Side-chain changes in a nanobody against the MGS-like domain of carbamoyl phosphate synthase

One glutamate stood out at the binding site: it sat in a target loop and formed salt bridges with two separate loops of the starting nanobody. The target was the MGS-like domain of the carbamoyl phosphate synthase large chain from Saccharolobus solfataricus. All structures and outcomes were computed, with a predicted interface score, not an experiment, deciding each comparison.

Target sequence: NRIPNKNGIALVYGNKNLDYLKDTADNLTRFGLTVYSISELPLQDIETIDKMKAEELVRAKKVEIIVTDGYLKKFDYNIRRTAVDYNIPIILNGRLGYEVSKAFLNYDSLTFFEISEYGGGI

Starting nanobody: QVQLVESGGGLVQAGGSLRLSCAASGITFSKYNMAWYRQDPGKQRALVARILPRGYTNYDDSVKGRFTISRDNAKNTVHLQMNSLKPEDTAVYYCNAYRPLYDLNYWGQGTQVTVSS

Modelled complex:
Amino acid sequence: NRIPNKNGIALVYGNKNLDYLKDTADNLTRFGLTVYSISELPLQDIETIDKMKAEELVRAKKVEIIVTDGYLKKFDYNIRRTAVDYNIPIILNGRLGYEVSKAFLNYDSLTFFEISEYGGGI
Amino acid sequence: QVQLVESGGGLVQAGGSLRLSCAASGITFSKYNMAWYRQDPGKQRALVARILPRGYTNYDDSVKGRFTISRDNAKNTVHLQMNSLKPEDTAVYYCNAYRPLYDLNYWGQGTQVTVSS
Repeated sequence: NRIPNKNGIALVYGNKNLDYLKDTADNLTRFGLTVYSISELPLQDIETIDKMKAEELVRAKKVEIIVTDGYLKKFDYNIRRTAVDYNIPIILNGRLGYEVSKAFLNYDSLTFFEISEYGGGI
Repeated sequence: QVQLVESGGGLVQAGGSLRLSCAASGITFSKYNMAWYRQDPGKQRALVARILPRGYTNYDDSVKGRFTISRDNAKNTVHLQMNSLKPEDTAVYYCNAYRPLYDLNYWGQGTQVTVSS
């Protein structure tokens, strides 16, 4: 599980669980990522880009994480396929995305726990 | 033509305060991530503070609670209020504007901050 590079890009879009998607976008922004949505699937106060630009950013490995929700069929197929091919984390559930985004914020404050766990008696 | 012009640096005693300002021109300021970086002698530039278009901020752990970044989109300015300064804050401070969508990255010329004991 890789922690996203701060100052990178996140994509958050979808047509279900919009309150969870918005809260996810806010948490990822608080973490340090620049969040974009897609023009056809806007989120309140989140800058939109068109789908072709989003696909370009994913192929260029500029995107650190993708969070979406809703059954979007072919609309975002190229985004999802490219993310899998390039090992970019993609979460297809807004509620799960929200919980993951909270974990990113907590990771900065819980680093000592991971050191203790991994050190195992050292 | 993009310009970032820093001001407000100088010499200050430990425990004192300075306020850095950066005036931006030639960009759609409200769309840019604005930041202050610092460069210690012999080292690469390091992020000090960043403020995103919607006002969210990030700080290096060493300056949290002492430094505050702010922006004024109407005046195209970003500021760094530096309180409780320590000698280790001595560095050249650079204003940075970054637009991730197009990977546009601009830098000012830097302003020297020197904190004496």

Residues are numbered sequentially along each chain, not by an antibody scheme. The glutamate, Glu47, lay beside the target's strand residues Ile9, Thr34 and Tyr36, which faced mainly the nanobody's CDR3. CDR2 faced a target helix bearing Asp26, Thr29 and Arg30. Every change was made in the nanobody, and each variant was compared with the parent sequence, meaning the best design up to that point.

(1) Y102Q replaced a CDR3 tyrosine that packed against the target's helical Lys53. The variant was far inferior by the score, and no reliable complex was modelled. An aromatic ring probably offers the lysine's long aliphatic stem a broad surface that glutamine cannot.

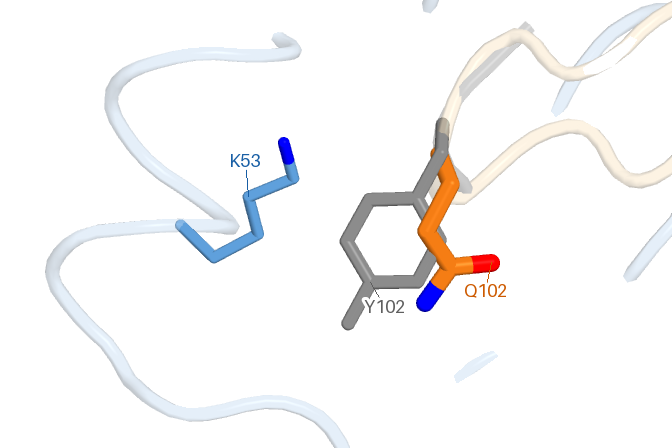
Y102Q beside target Lys53, with the old side chain in gray, the new one in orange and target residues in blue. These views use one predicted model apiece and draw its polar contacts as dashes; some don't hold up in repeat predictions, and the text doesn't count them.

(2) K31R/R54Y altered CDR1 Lys31, which paired with target Glu47, and CDR2 Arg54, which paired with target Asp26, touched Asp45 and lay near the like-charged Lys22. The variant underperformed severely in silico, and its placement was uncertain. Losing the charge at position 54 is a plausible cause, but the two changes could not be separated.

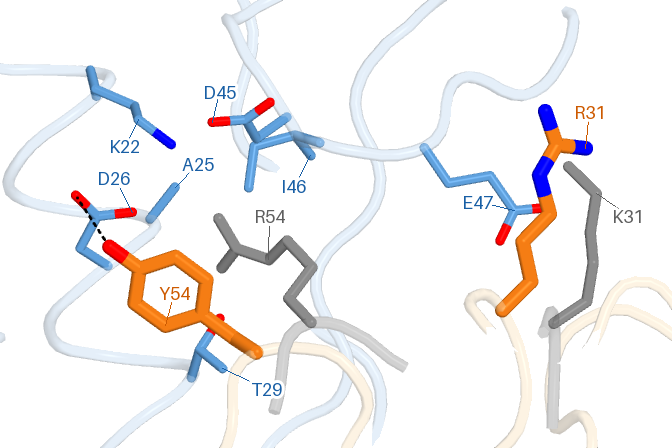
K31R/R54Y with target Lys22, Asp26, Asp45 and Glu47.

(3) Y56V removed a CDR2 tyrosine that hydrogen-bonded to Asp26 and rested on Thr29 and Arg30 of the target helix. The change was predicted to diminish binding, and it left no dependable pose. Valine lacks both the hydroxyl and the ring's reach, and either loss could have mattered.

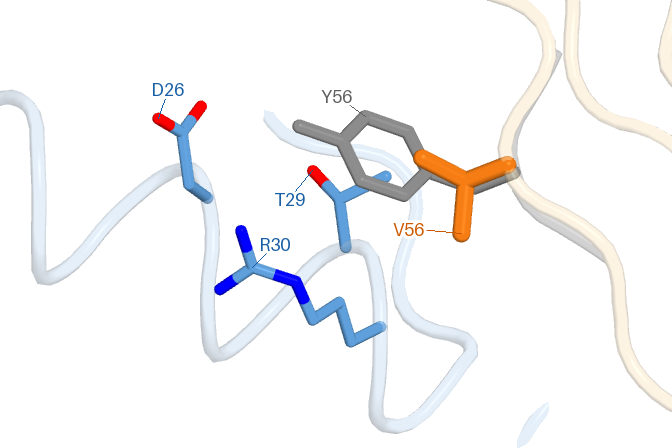
Y56V facing target Asp26, Thr29 and Arg30.

(4) P53H/N58A changed two CDR2 residues: Pro53, which had no persistent target contact, and Asn58, which hydrogen-bonded to the backbone of target Arg30. The variant was predicted to bind much more weakly and could not be placed with confidence. Alanine cannot form that side-chain bond, but removing proline may equally have disturbed the loop's shape.

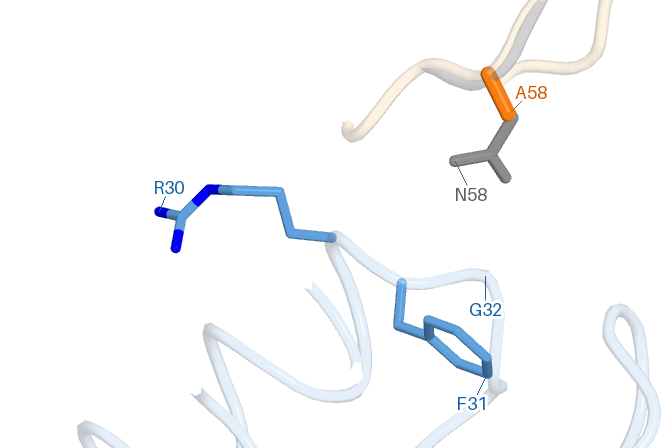
N58A near target Arg30, Phe31 and Gly32, with the variant laid onto the earlier design's pose.

(5) Y56F removed only the hydroxyl from the tyrosine that bonded to target Asp26 and packed on Thr29 and Arg30. The variant was about level with the parent sequence by the score and was not adopted. Phenylalanine packed against all three residues. Together with the valine result, this suggested that the ring mattered more than the hydrogen bond.

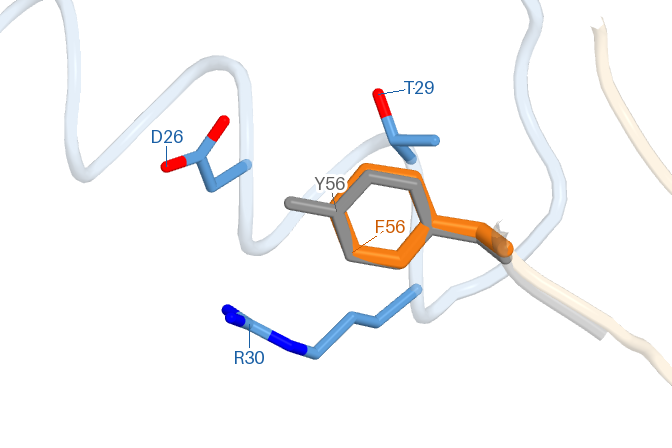
Y56F against target Asp26, Thr29 and Arg30.

(6) L52M exchanged a CDR2 leucine that only grazed the target's Thr29 and Leu33. The change was predicted to boost binding greatly, and the variant became the parent sequence. Methionine packed against Thr29, probably because its longer, unbranched chain could settle onto a surface that leucine barely reached. Nearby contacts also adjusted: nanobody Tyr56 no longer bonded to Asp26, and Asn58 retained only marginal contact.

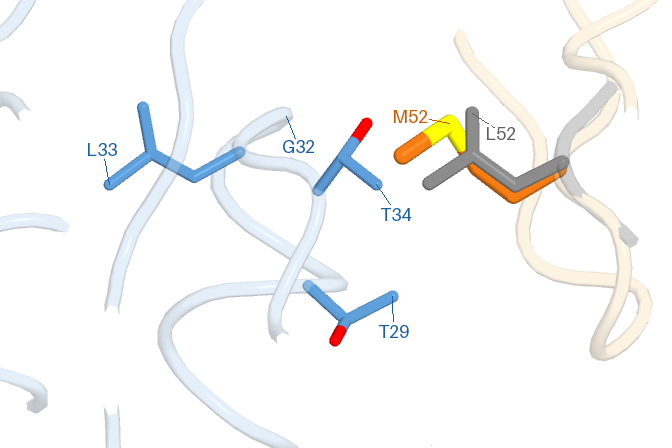
L52M among target Thr29, Gly32, Leu33 and Thr34.

(7) R99N/L101V altered two CDR3 residues. Arg99 formed a salt bridge with target Glu47, while Leu101 made a backbone hydrogen bond to target Tyr36 and packed on Tyr36, Ile49 and Lys53. The variant was markedly inferior by the score. Asn99 made no lasting contact, and Val101 kept only the packing on Tyr36 and Lys53. The missing salt bridge was a likely cause, although neither change was isolated.

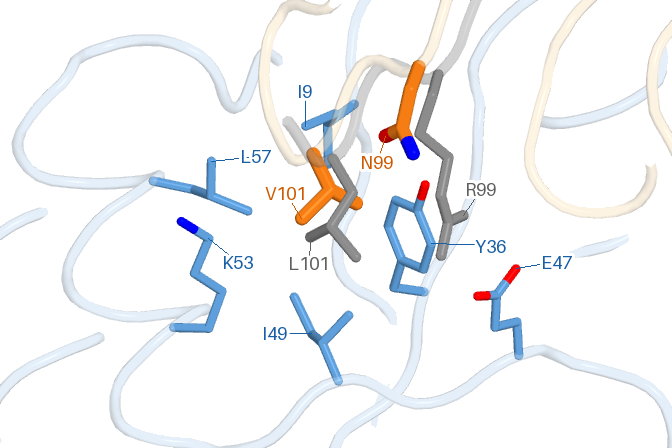
R99N/L101V with target Tyr36, Glu47, Ile49 and Lys53.

(8) R99P changed only the arginine paired with target Glu47. Binding was predicted to be far weaker, and no credible pose emerged. Proline removes the charge and restricts the backbone, so it may have cost both the salt bridge and the shape of CDR3.

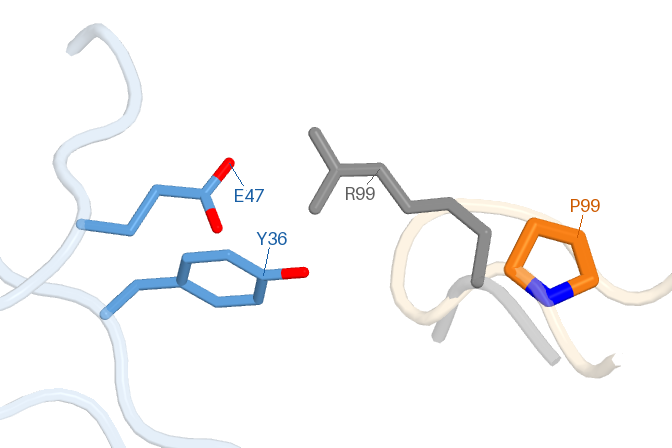
R99P near target Tyr36 and Glu47.

(9) R99K put another positive residue in place of the same Glu47-bound arginine. It underperformed by a wide margin in silico. Lysine held no consistent contact with the target, so charge alone was apparently insufficient. Arginine's greater reach and flat, multi-donor guanidinium group probably suited this carboxylate.

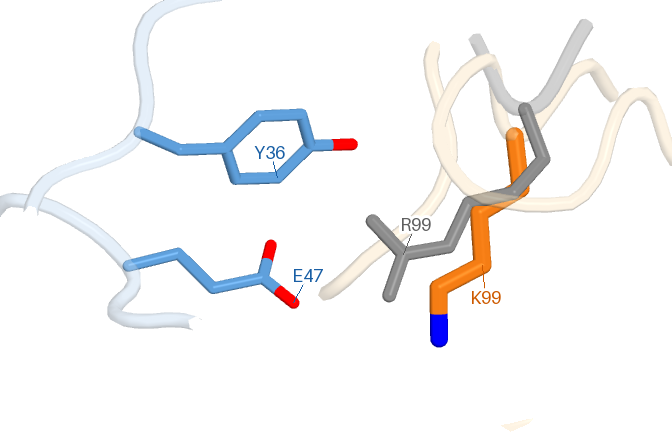
R99K near target Tyr36 and Glu47.

(10) Y56N placed a small polar residue where tyrosine packed on the target's Thr29 and Arg30. The change was predicted to diminish binding sharply. Asparagine touched only Thr29, consistent with a need for a broad ring spanning both helix residues.

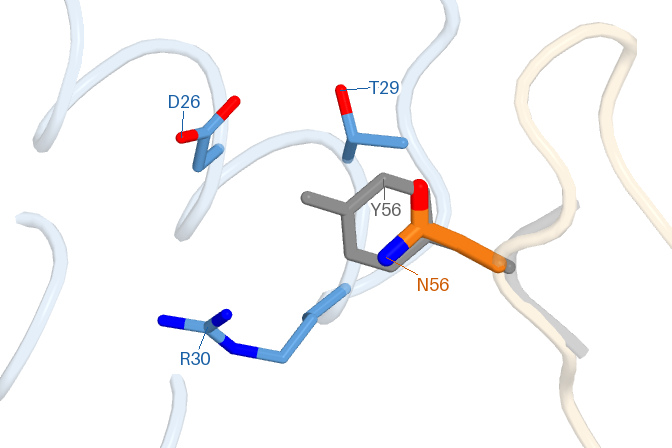
Y56N facing target Asp26, Thr29 and Arg30.

(11) D103E lengthened the CDR3 aspartate that formed a salt bridge with Lys62 in a target loop. The variant was inferior by the score. Glutamate kept the bridge and also packed against the lysine, so the contacts did not explain the decline.

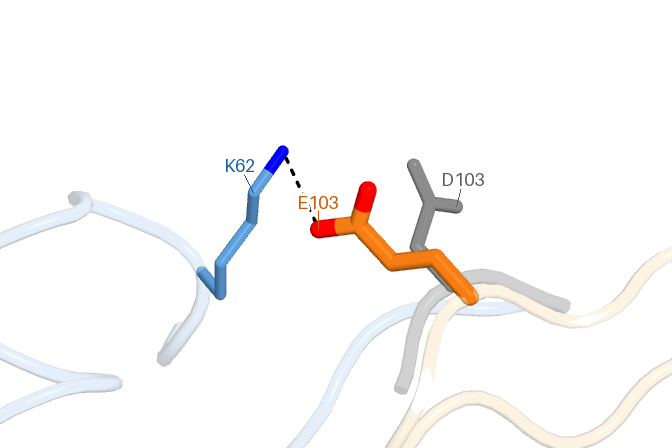
D103E beside target Lys62.

(12) P100L replaced the CDR3 proline that lay on the target's strand residues Ile9 and Thr34. The variant was predicted to bind far more weakly, with no well-defined complex. Leucine is also nonpolar, which suggested that proline's compact shape or its restraint of the loop was the useful property.

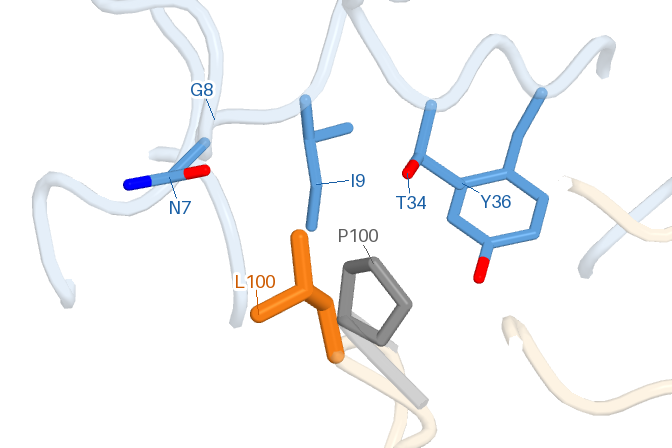
P100L over target Asn7, Ile9, Thr34 and Tyr36.

(13) R54K changed a well-connected CDR2 arginine. In this parent sequence it lay near target Lys22, paired with Asp26, hydrogen-bonded to Thr29 and the Asp45 backbone, and packed on Ile46. The variant underperformed heavily in silico. Lysine contacted only Asp45, the pose shifted, and nanobody Met52 lost its packing on Thr29. A single amino group probably could not link the target's helix and loop as the guanidinium had.

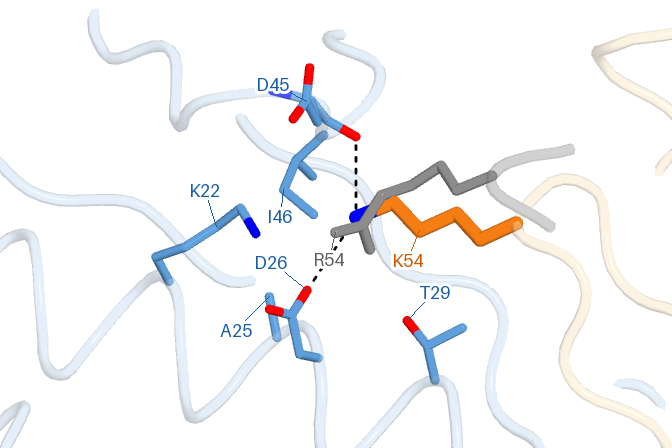
R54K among target Lys22, Asp26, Thr29, Asp45 and Ile46.

(14) R50V/P100N replaced CDR2 Arg50, which hydrogen-bonded to target Asn7 and the backbones of Lys6 and Gly32, and the proline lying on target Ile9 and Thr34. The pair was predicted to diminish binding greatly, and the pose was unresolved. Valine cannot supply those hydrogen bonds, and asparagine lacks proline's rigidity, so either change could have been responsible.

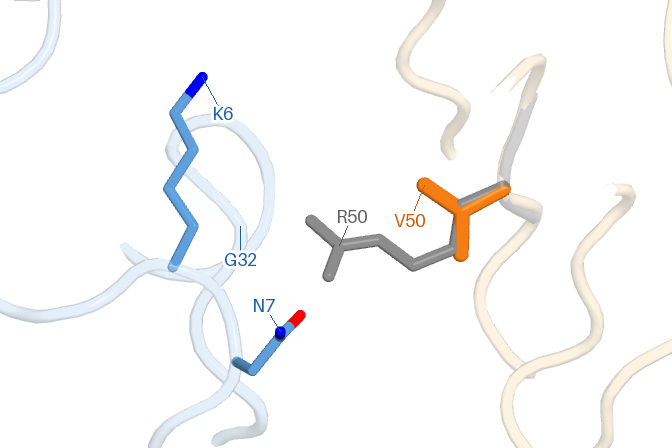
R50V near target Lys6, Asn7 and Gly32, with the variant laid onto the earlier design's pose.

(15) Y56M/R99P changed the tyrosine resting on target Thr29 and Arg30 and the arginine paired with target Glu47. The variant was far inferior by the score and had no trustworthy pose. R99P had been very damaging alone, so little could be inferred about methionine at position 56.

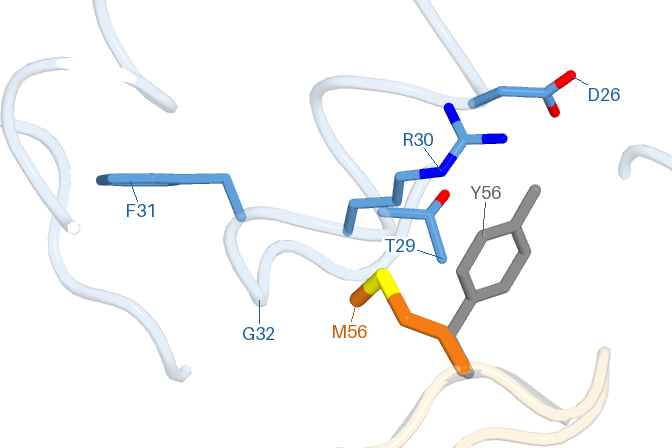
Y56M along target Asp26, Thr29 and Arg30, with the variant laid onto the earlier design's pose.

(16) N58L/L101V replaced Asn58, which only brushed target Arg30 and Gly32, and Leu101, which bonded through its backbone to target Tyr36 and packed on Tyr36, Ile49 and Lys53. The variant outperformed the parent sequence in silico, and both changes were carried forward. Leu58 packed on Gly32, while Val101 lost Ile49 but kept the other contacts. Nonpolar cover over the glycine may have helped, though neither change could be credited alone. Valine's acceptability here pointed to R99N as the main liability in variant 7.

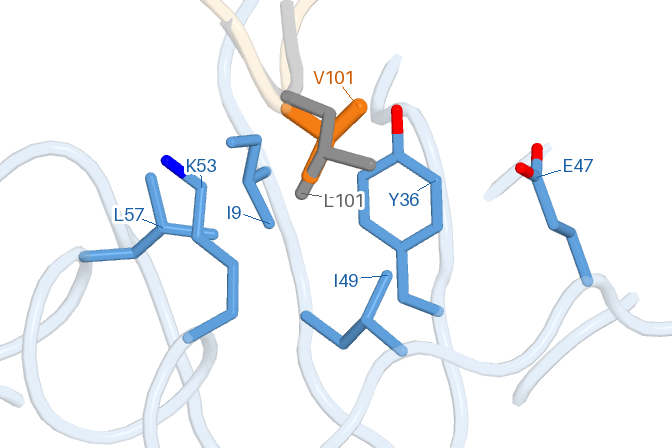
L101V among target Tyr36, Ile49, Lys53 and Leu57.

(17) R99L/P100Q altered the adjacent CDR3 residues that paired with target Glu47 and packed on target Ile9 and Thr34. Binding was predicted to be much weaker. Leu99 merely skimmed Tyr36, whereas Gln100 packed on Asn7, Ile9 and Thr34 and hydrogen-bonded to Thr34. These added contacts apparently did not offset the loss of the salt bridge, the proline's rigidity, or both.

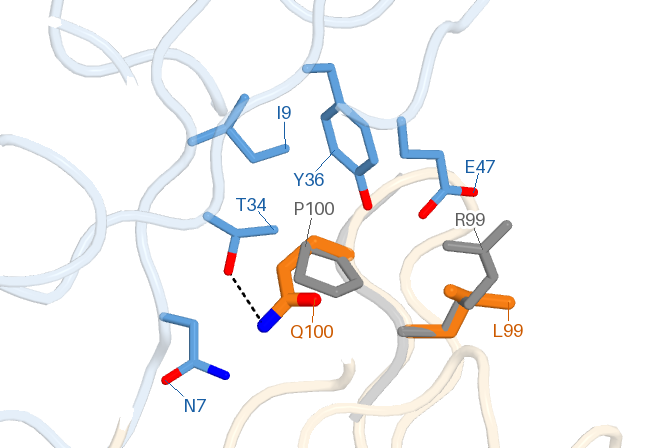
R99L/P100Q with target Asn7, Ile9, Thr34, Tyr36 and Glu47.

(18) R54L/Y56K replaced the arginine bound to target Asp26 and the Asp45 backbone, and the tyrosine lying on target Thr29 and Arg30. The variant underperformed badly in silico. Leu54 only packed on Asp45. Lys56 took over the Asp26 salt bridge and touched Thr29, but it missed Arg30 and lay near the like-charged Lys22. Relocating the charge seemingly could not replace the arginine and ring together.

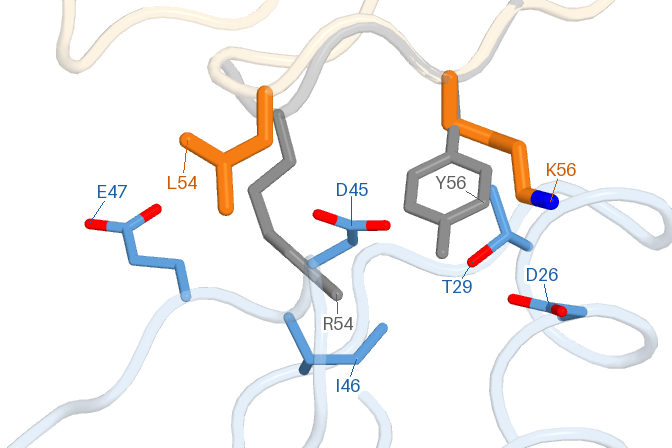
R54L/Y56K near target Asp26, Thr29 and Asp45, with the old binder laid onto the new pose.

The best design overall was variant 16, carrying L52M/N58L/L101V. It was far superior to the starting nanobody by the score, and its interface was predicted with confidence.

Final nanobody: QVQLVESGGGLVQAGGSLRLSCAASGITFSKYNMAWYRQDPGKQRALVARIMPRGYTLYDDSVKGRFTISRDNAKNTVHLQMNSLKPEDTAVYYCNAYRPVYDLNYWGQGTQVTVSS

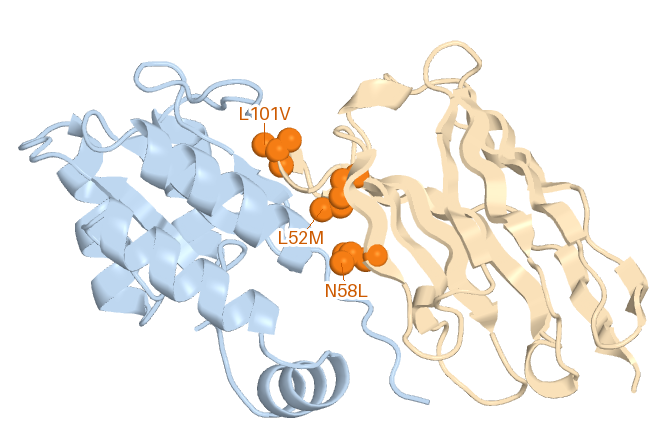
The whole final complex, with the target in pale blue, the nanobody in pale orange and side chains that differ from the start as orange spheres.

The predictions favored a binder with arginine at position 99 for the target's Glu47 and at position 54 for its Asp26 and Asp45 backbone. Along the target helix and the adjoining loop, they favored methionine at 52 against Thr29 and an aromatic ring at 56 across Thr29 and Arg30, with the hydroxyl optional. In CDR3 they favored proline at 100 on the target's Ile9 and Thr34, tyrosine at 102 against Lys53, and aspartate over glutamate at 103 for Lys62. Leucine at 58 over target Gly32 and valine at 101 against target Tyr36 were favored as a pair. Nanobody Lys31 and Arg50 kept their polar contacts in the final design but were never tested singly.

The predictions argued against swapping Arg54 or Arg99 for lysine, replacing the rings at 56 and 102 with smaller side chains, and exchanging Pro100 for a bulkier, more flexible residue. The largest computed gain came from improving a marginal nonpolar contact while leaving these anchors in place.